An arginine in a surface loop marks this site on N-(5'-phosphoribosyl)anthranilate isomerase from Bacilli, an enzyme of tryptophan biosynthesis. The binder is a 117-residue nanobody that meets the arginine, and the surrounding loops and strands, mainly through CDR3. All structures and outcomes here are computed, and none has been measured in an experiment.

Target sequence: MVQVKICGLKHETAVRAAVDVGADFLGFVFAHSKRQVSVEQAKQLAQNVPSHVKKVGVFVNEELSSIQHAITEAGLDYVQLHGDESPAFCQQIGVPVIKAFQVISTEDVEQIGAYDCAYYLLDSPAGKYRGGNGETFDWTLTKQYDFLNKRVILAGGLRQDNVQEAIDEVQPTAVDVSSGVETDGEKDVEKIQAFINTVKKGE

Starting nanobody: QLQLVESGGGLVQAGGSMRLSCAASGSSFIPGMGWHRQAPGKQRELVAAILGGSTKYDDSVKGRFTISRDNTKNTVYLQMNSLKVEDTAVYYCARLVSLDLGLYKYWGQGTQVTVSS

Here is the predicted structure of the unmutated complex.
């Protein structure tokens, strides 16, 4: 069964909704973003999350000591490294690592082999389409890389109406969503529920 | 490693115009970029982003600011018109990392823009 990660959580109502519907991972962004939370906010959001739901902290090129502080204070189960973090840096973190890769071309996926991480998150900041409505990740780029024995998280432009196609095409271990479950920049409980139900039921 | 250098800031009267430049070195390709600003006592916030031919703007600058790029010079611009005192901030450019999460990297030292009444 494909697992679901809800990322960019800032408010307890969205955290509770995600947990209640069956999210497997909750993502808290510590890097600079409109979705950013402080360590204190993440601690508060995480305090009543049951242990089977994994808490993920998202960082971009952050100092090791700051990451380790967030792990301890917010009780993070995973650290997602979304920047230029080296294989060696990943090994210093102290909890399982999700390493994220910006996938624009086939060369971007080839670098993955140097890493030994718990999950490999594939994200496209640009998608394949530049001249029109290319708001989603071009999932065909991932077909050229052999992901045997690697746990893949598919991210980038996922929504309720495209996630089943993405799952069928890529066969990932998990899917990740943030803006696709938002209304006016805020997490939308109904969209969270619909997204998770679509993934979990396989409709 | 990609390095981004902001320039073009300075002092300008309210109602005036200014153009900021963000030059990239160490890489010939910049798929997506954003301009952010940090006013005194406030957090750094996105002002404008460009990804391919698509642009996005914060509501406070819509119609006044224009982001553009010149791929031959590997440079991104922010044209700022009808400047207001509240536009006073340090302006940073950064490379887009995740559109879905609004993540950026390769922050420069910034360029100060000061709008006087």
């Amino acid at each position: 069964m494909v697992q679901v990660k809800i990322c960019g959580l800032k408010h307890e109502t969205a955290v509770r909704a995600a947990v209640d519907v069956g999210a497997d991972f909750l993502g808290f962004v510590f890097a600079h973003s409109k979705r950013q939370v402080s360590v204190e906010q993440a601690k508060q959001l995480a305090q009543n999350v049951p242990s089977h739901v994994k808490k993920v902290g998202v960082f971009v090129n952050e100092e090791l000591s700051s990451i380790q502080h967030a792990i301890t204070e917010a009780g993070l189960d995973y650290v997602q490294l979304h920047g230029d973090e080296s294989p060696a840096f990943c090994q210093q973190i102290g909890v399982p690592v999700i390493k994220a890769f910006q996938v624009i071309s086939t060369e971007d996926v080839e670098q993955i082999g140097a890493y030994d991480c718990a999950y490999y998150l594939l994200d496209s900041p640009a998608g394949k389409y530049r001249g029109g409505n290319g708001e989603t990740f071009d999932w065909t780029l991932t077909k050229q890389y052999d992901f045997l024995n690697k746990r893949v998280i598919l991210a980038g432009g996922l929504r309720q109406d495209n996630v089943q196609e993405a799952i069928d095409e890529v066969q990932p271990t998990a899917v990740d969503v943030s803006s696709g479950v938002e209304t006016d920049g805020e997490k939308d409980v109904e969209k969270i529920q619909a997204f998770i139900n679509t993934v979990k039921k396989g409709e | 490693q990609l390095q981004l250098v902001e320039s073009g800031g300075g002092l300008v009267q309210a109602g005036g115009s200014m153009r900021l430049s963000c030059a990239a070195s160490g890489s010939s390709f910049i798929p997506g970029m954003g301009w952010h600003r940090q006013a005194p006592g406030k957090q750094r916030e996105l002002v404008a982003a460009i990804l391919g031919g698509s642009t996005k703007y914060d509501d406070s600058v819509k119609g006044r600011f224009t982001i553009s790029r010149d791929n031959t010079k590997n440079t991104v611009y922010l044209q700022m018109n009808s400047l207001k005192v509240e536009d006073t901030a340090v302006y940073y450019c950064a490379r887009l990392v995740s559109l879905d999460l609004g993540l950026y990297k390769y922050w420069g030292q910034g360029t100060q823009v000061t709008v006087s009444s």

Numbering runs sequentially along each chain and follows no antibody scheme. Each candidate is built on the best design so far, called the template, and is compared with it.

The first candidate makes L101E in CDR3, where the leucine rests against the target's Cys7 and hydrogen bonds through its backbone to Ser33 and that arginine, Arg35. It ranks about level with the template, which is kept. Glutamate retains the backbone bonds, trades Cys7 for the target's Val29, and adds a salt bridge to Arg35 and a hydrogen bond to Ser178. The cost of taking a charge out of water may cancel these gains.

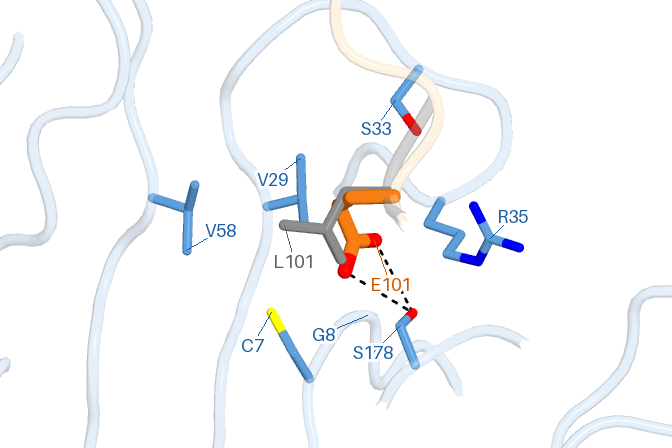
L101E beside target Cys7, Val29, Ser33, Arg35 and Ser178, with the old side chain gray, the new one orange and the target's residues blue. Throughout, dashed lines are the polar contacts of just the one model drawn; the text counts only contacts that most of the models share.

P31L replaces a CDR1 proline that lies against the target's Ile104. The score is essentially unmoved, and proline stays. Leucine touches the same isoleucine, suggesting that either nonpolar side chain serves this patch.

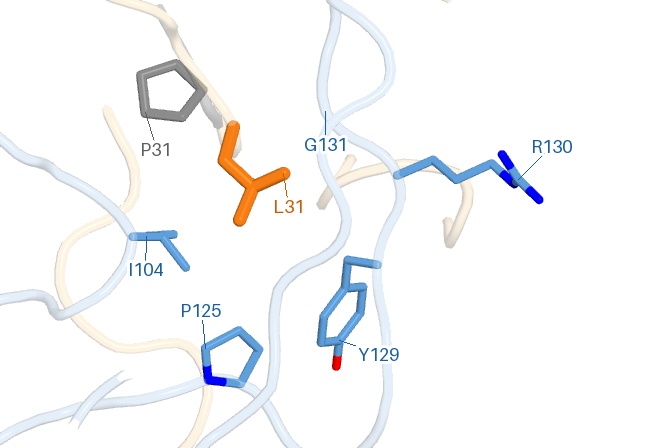
P31L near target Ile104, Pro125 and Tyr129.

D100S shortens a CDR3 aspartate whose backbone bonds to the target's Arg35. Its side chain hydrogen bonds to the backbone of target Ser178 and Ser179 and to the Ser179 hydroxyl, while sitting near the like charge of Asp176. This candidate is expected to be a weaker binder and is set aside. Serine reaches the target's serines only through its own backbone. In this template, the carboxylate's hold on that loop probably outweighs any repulsion.

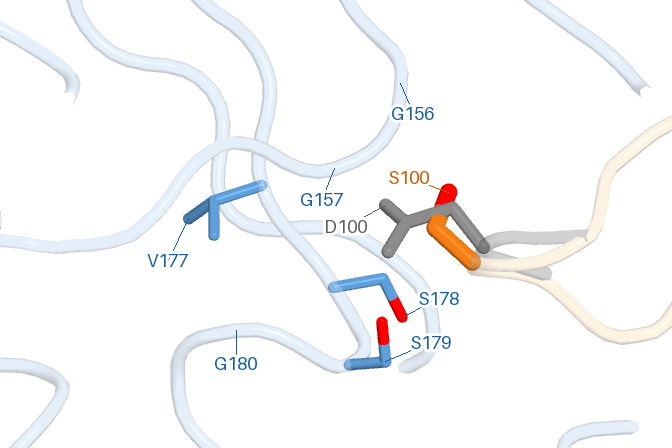
D100S with target Gly157, Ser178 and Ser179.

In CDR2, L51F enlarges a leucine that contacts the target's Pro125 and Ala126. The candidate is superior by the score and becomes the template. Phenylalanine has no consistent partner on the target, and binder Val97 loses touch with target Gln102, so the contacts do not explain the gain.

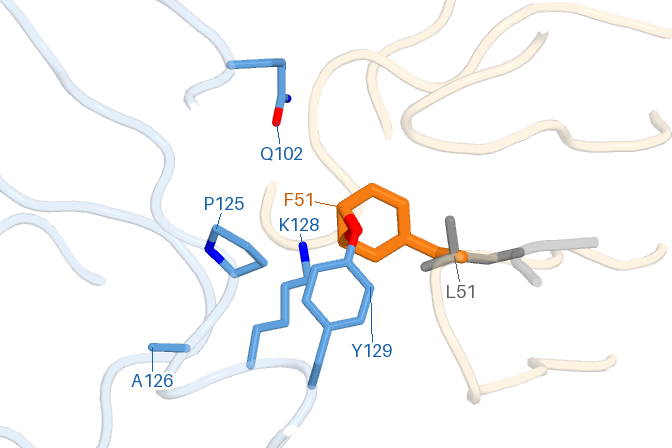
L51F near target Gln102, Pro125 and Ala126.

The next candidate combines D100I with G102D. The aspartate holds the target's Ser178 and Ser179, while the glycine only grazes its His32, Ser33 and Arg35. The pair ranks far worse and is dropped. No reliable binding pose emerges, so new contacts cannot be read. Isoleucine has no polar group for the serine loop, and aspartate may crowd a place suited to glycine, but their effects cannot be separated.

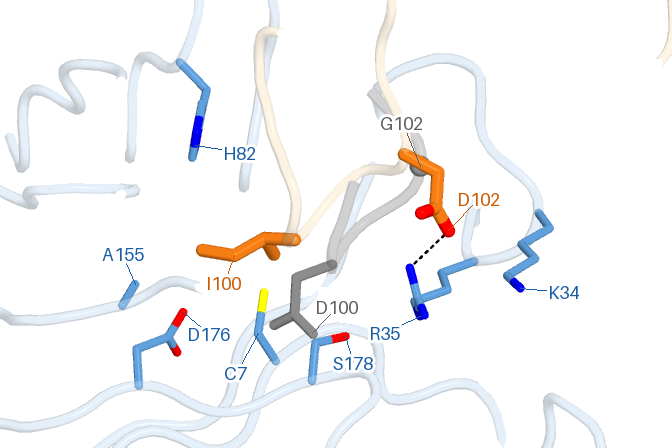
D100I and G102D among target Lys34, Arg35, Asp176 and Ser178.

L101S trims the leucine, which in this template lies against the target's Cys7 and Ser178 and keeps its backbone bonds to Ser33 and Arg35. Predicted binding is about the same, and the template stands. The pose shifts, serine keeps only the backbone bond to Arg35, and binder Gln43 reaches the backbone of target Gln36. The leucine's packing appears dispensable, or the shift compensates for it.

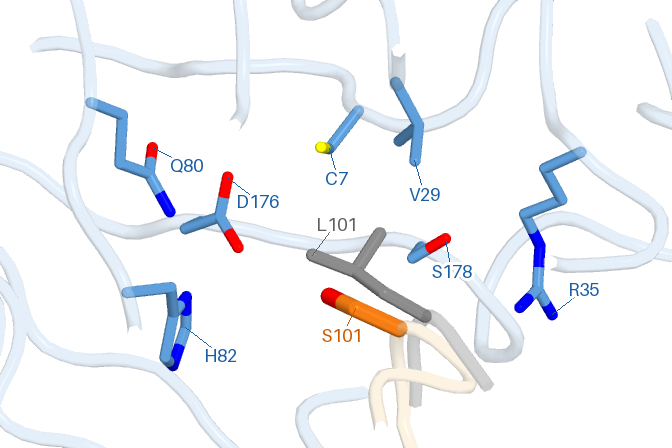
L101S with target Cys7, Arg35 and Ser178.

G52I and L101G together add bulk to a CDR2 glycine that skims the target's Glu135 and remove the leucine side chain from target Cys7 and Ser178. They are predicted to destabilize the complex severely, and neither is kept. The nanobody cannot be placed with confidence. Since serine is tolerated at binder position 101, lost packing alone is an unlikely cause; a looser CDR3 or a crowded CDR2 is more plausible.

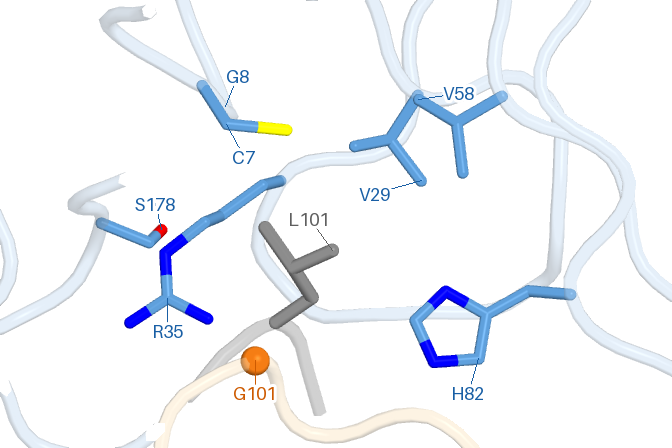
L101G with target Cys7, Val29, Arg35 and Ser178.

S98G and L99G remove adjacent CDR3 side chains. The serine lightly touches the target's His82 and Asp123, and the leucine has no lasting contact. By the score the candidate is far inferior, so the template is unchanged. The glycines make much the same faint contact, but binder Val97 leaves target His82, while binder Arg95 and Leu101 pick up target Gln102 and Val29, respectively. Added flexibility may disturb the loop's shape.

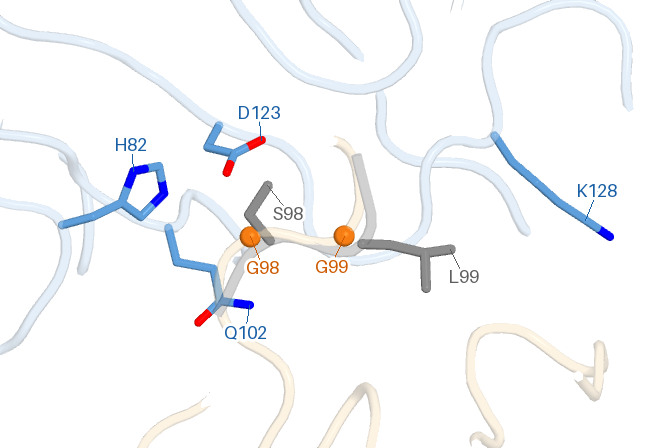
S98G and L99G near target His82, Gln102 and Asp123.

S98G alone removes that serine, with its light contact to target His82 and Asp123, and leaves binder Leu99 in place. It too ranks far worse and is discarded. Glycine still brushes both residues, and binder Val97 again loses its packing against His82, although its backbone now bonds there. This change is therefore enough for a large loss, perhaps because serine keeps CDR3 in shape.

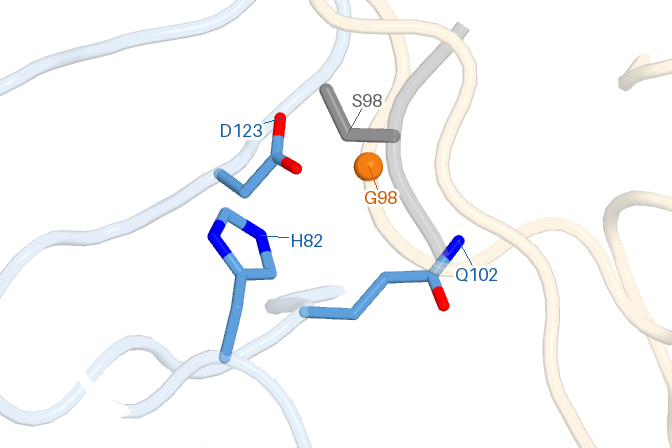
S98G beside target His82, Gln102 and Asp123.

I30M and S98Y alter a CDR1 isoleucine at the fringe of target Ile104 and the same serine beside target His82 and Asp123. A much weaker binder is expected, and both changes are left behind. Methionine finds no steady partner. Tyrosine packs against the target's Val58 and His82 and bonds to Gln80, but the pose moves: binder Val97 loses His82, and binder Leu101 loses target Cys7 and Ser33. The ring may win its contacts by displacing its neighbors, though I30M could share the blame.

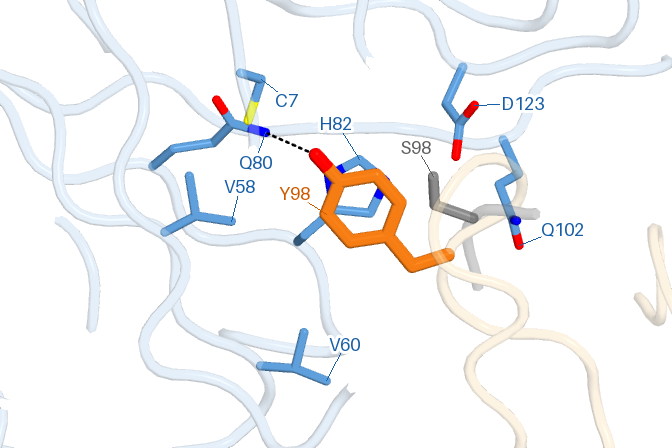
S98Y among target Val58, Gln80, His82 and Asp123.

F51Y and G53N change CDR2, where the phenylalanine lacks a stable contact and the glycine just reaches the target's Glu135. The candidate roughly ties with the template and is not adopted. Tyrosine meets target Ala126, and the asparagine's backbone bonds to Glu135. These contacts may be worth little more than the interactions with water they replace.

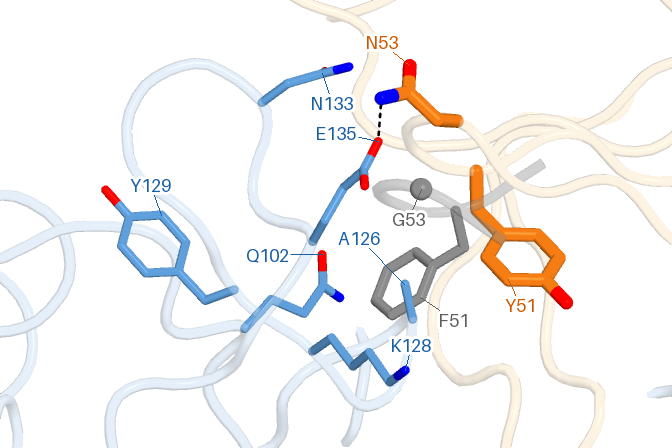
F51Y and G53N near target Ala126, Tyr129 and Glu135.

V97Y and Y104A exchange a valine that leans on the target's His82 and a tyrosine that only brushes its Val60. The pair is predicted to stabilize the complex, and both changes enter the template. Binder Tyr97 lies against target Val60, His82, Gly83 and Asp84, hydrogen bonds to Asn61 and Asp84, and bonds through its backbone to His82 and Gln102. Binder Ala104 pairs backbone to backbone with target His32. As the pose shifts, binder Lys105 gives up its salt bridge to Asp84 for a bond to the Val60 backbone. A ring tipped with a hydroxyl plausibly suits this partly polar patch, although removing the other tyrosine may also help the loop settle.

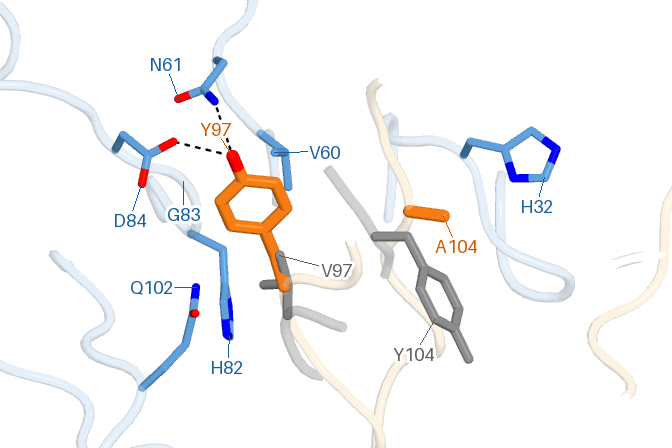
V97Y and Y104A with target His32, Val60, Asn61, His82 and Asp84.

L101I and G102R replace the leucine on target Cys7 and Ser178 and the glycine skirting target His32, Ser33 and Arg35. The result is far inferior by the score and is not retained. Isoleucine keeps Cys7 and the backbone bond to Ser33 but loses Ser178 and Arg35, while the new arginine approaches the target's Lys34. Repulsion from this basic loop is a likely cause, and isoleucine's branching near the backbone may add to it.

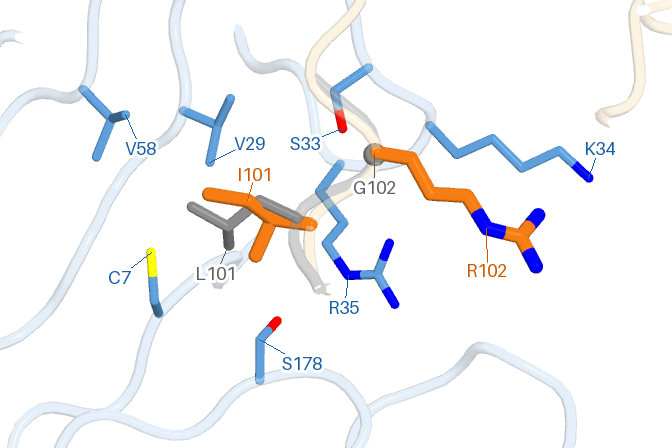
L101I and G102R beside target Cys7, Ser33, Lys34 and Arg35.

Y97H puts a smaller ring in place of the tyrosine that spans the target's Val60, Asn61 and His82 through Asp84. It ranks worse, so tyrosine stays. Histidine keeps only the Val60 contact and the backbone bond to target Gln102. The tyrosine's reach and hydroxyl thus seem to matter beyond simply having an aromatic ring.

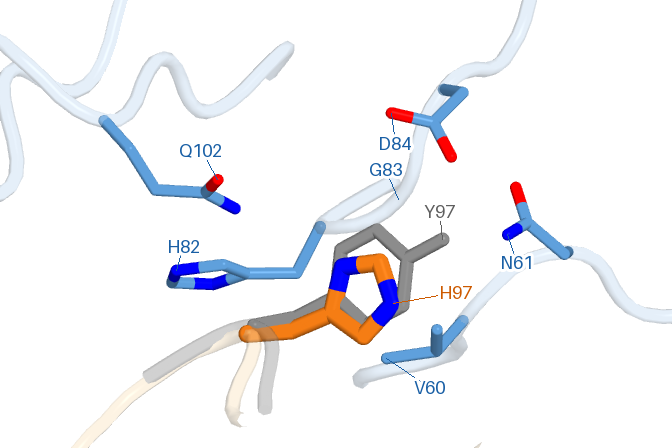
Y97H with target Val60, Asn61, His82, Asp84 and Gln102.

D100S is now made in the current template, where the aspartate still bonds to target Ser178 and Ser179 close to Asp176. This time predicted binding hardly changes, and the template is kept. Serine retains only the backbone bond to target Arg35. The same change was costly earlier, so the contacts around binder Tyr97 may have made the complex less dependent on the aspartate.

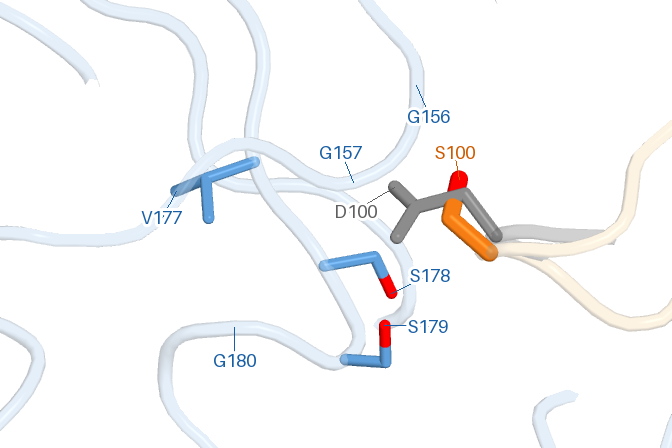
D100S beside target Gly157, Ser178 and Ser179.

F51M and L101E replace a phenylalanine that now contacts the target's Gln102, Ile104 and Pro125, and the leucine against its Cys7 and Ser178. The candidate is expected to be a stronger binder and becomes the template. Methionine keeps Gln102 and Pro125. Glutamate preserves the backbone bonds to target Ser33 and Arg35, forms a salt bridge with Arg35 and hydrogen bonds to Ser178. Binder Asp100 is no longer close to target Asp176, although binder Lys56 now sits near the like charge of Arg35. L101E alone was neutral in the starting design, so the gain could come from methionine, from a pose that now suits glutamate, or from both.

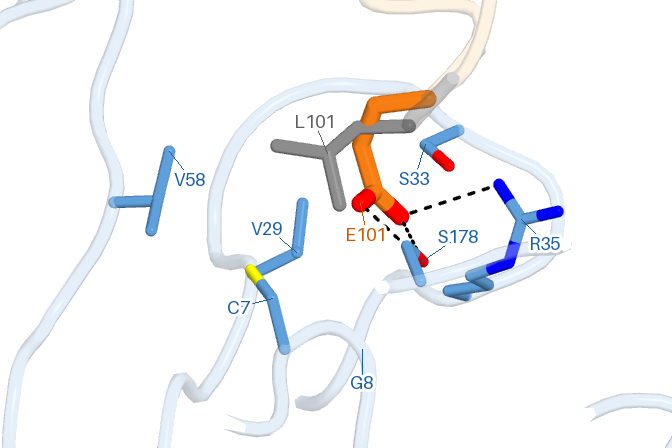
L101E among target Cys7, Ser33, Arg35 and Ser178.

That candidate is the best of the series. It differs from the start by L51M, V97Y, L101E and Y104A, ranks far better, and has a confidently predicted interface.

Final nanobody: QLQLVESGGGLVQAGGSMRLSCAASGSSFIPGMGWHRQAPGKQRELVAAIMGGSTKYDDSVKGRFTISRDNTKNTVYLQMNSLKVEDTAVYYCARLYSLDEGLAKYWGQGTQVTVSS

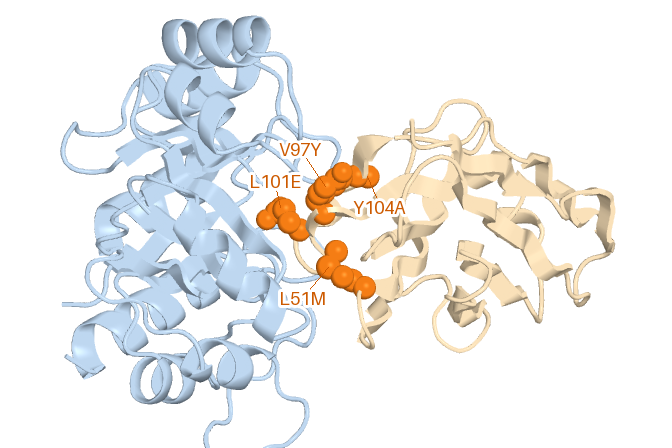
The whole final complex, with the target pale blue, the binder pale orange and the side chains that differ from the start as orange spheres.

The predictions favor a binder whose CDR3 holds both sides of this site. On one side, binder position 97 wants a tyrosine that packs against target Val60 and His82 and bonds to Asn61 and Asp84; histidine is a poorer substitute. Next to it, position 98 does best as a small polar serine, which in the final model bonds to target Asp123. On the other side, the backbone of binder positions 100 and 101 engages target Arg35, and their acidic side chains reach Ser179, Ser178 and the arginine's charge. The value of those acids depends on the template, and serine is tolerated at each in at least one setting. The best design also has methionine at 51 against target Pro125 and alanine at 104 beside target His32, though neither was tested alone.

The predictions disfavor glycine at binder position 98, and probably a bulky ring there too. Binder Gly102 is best left alone, since candidates with either charge there fare far worse, and the same caution applies to bulk at Gly52, although each of these came with a second change. Extra contacts in CDR2 do not by themselves improve the ranking, and any change is worth reassessing once the modelled pose has moved.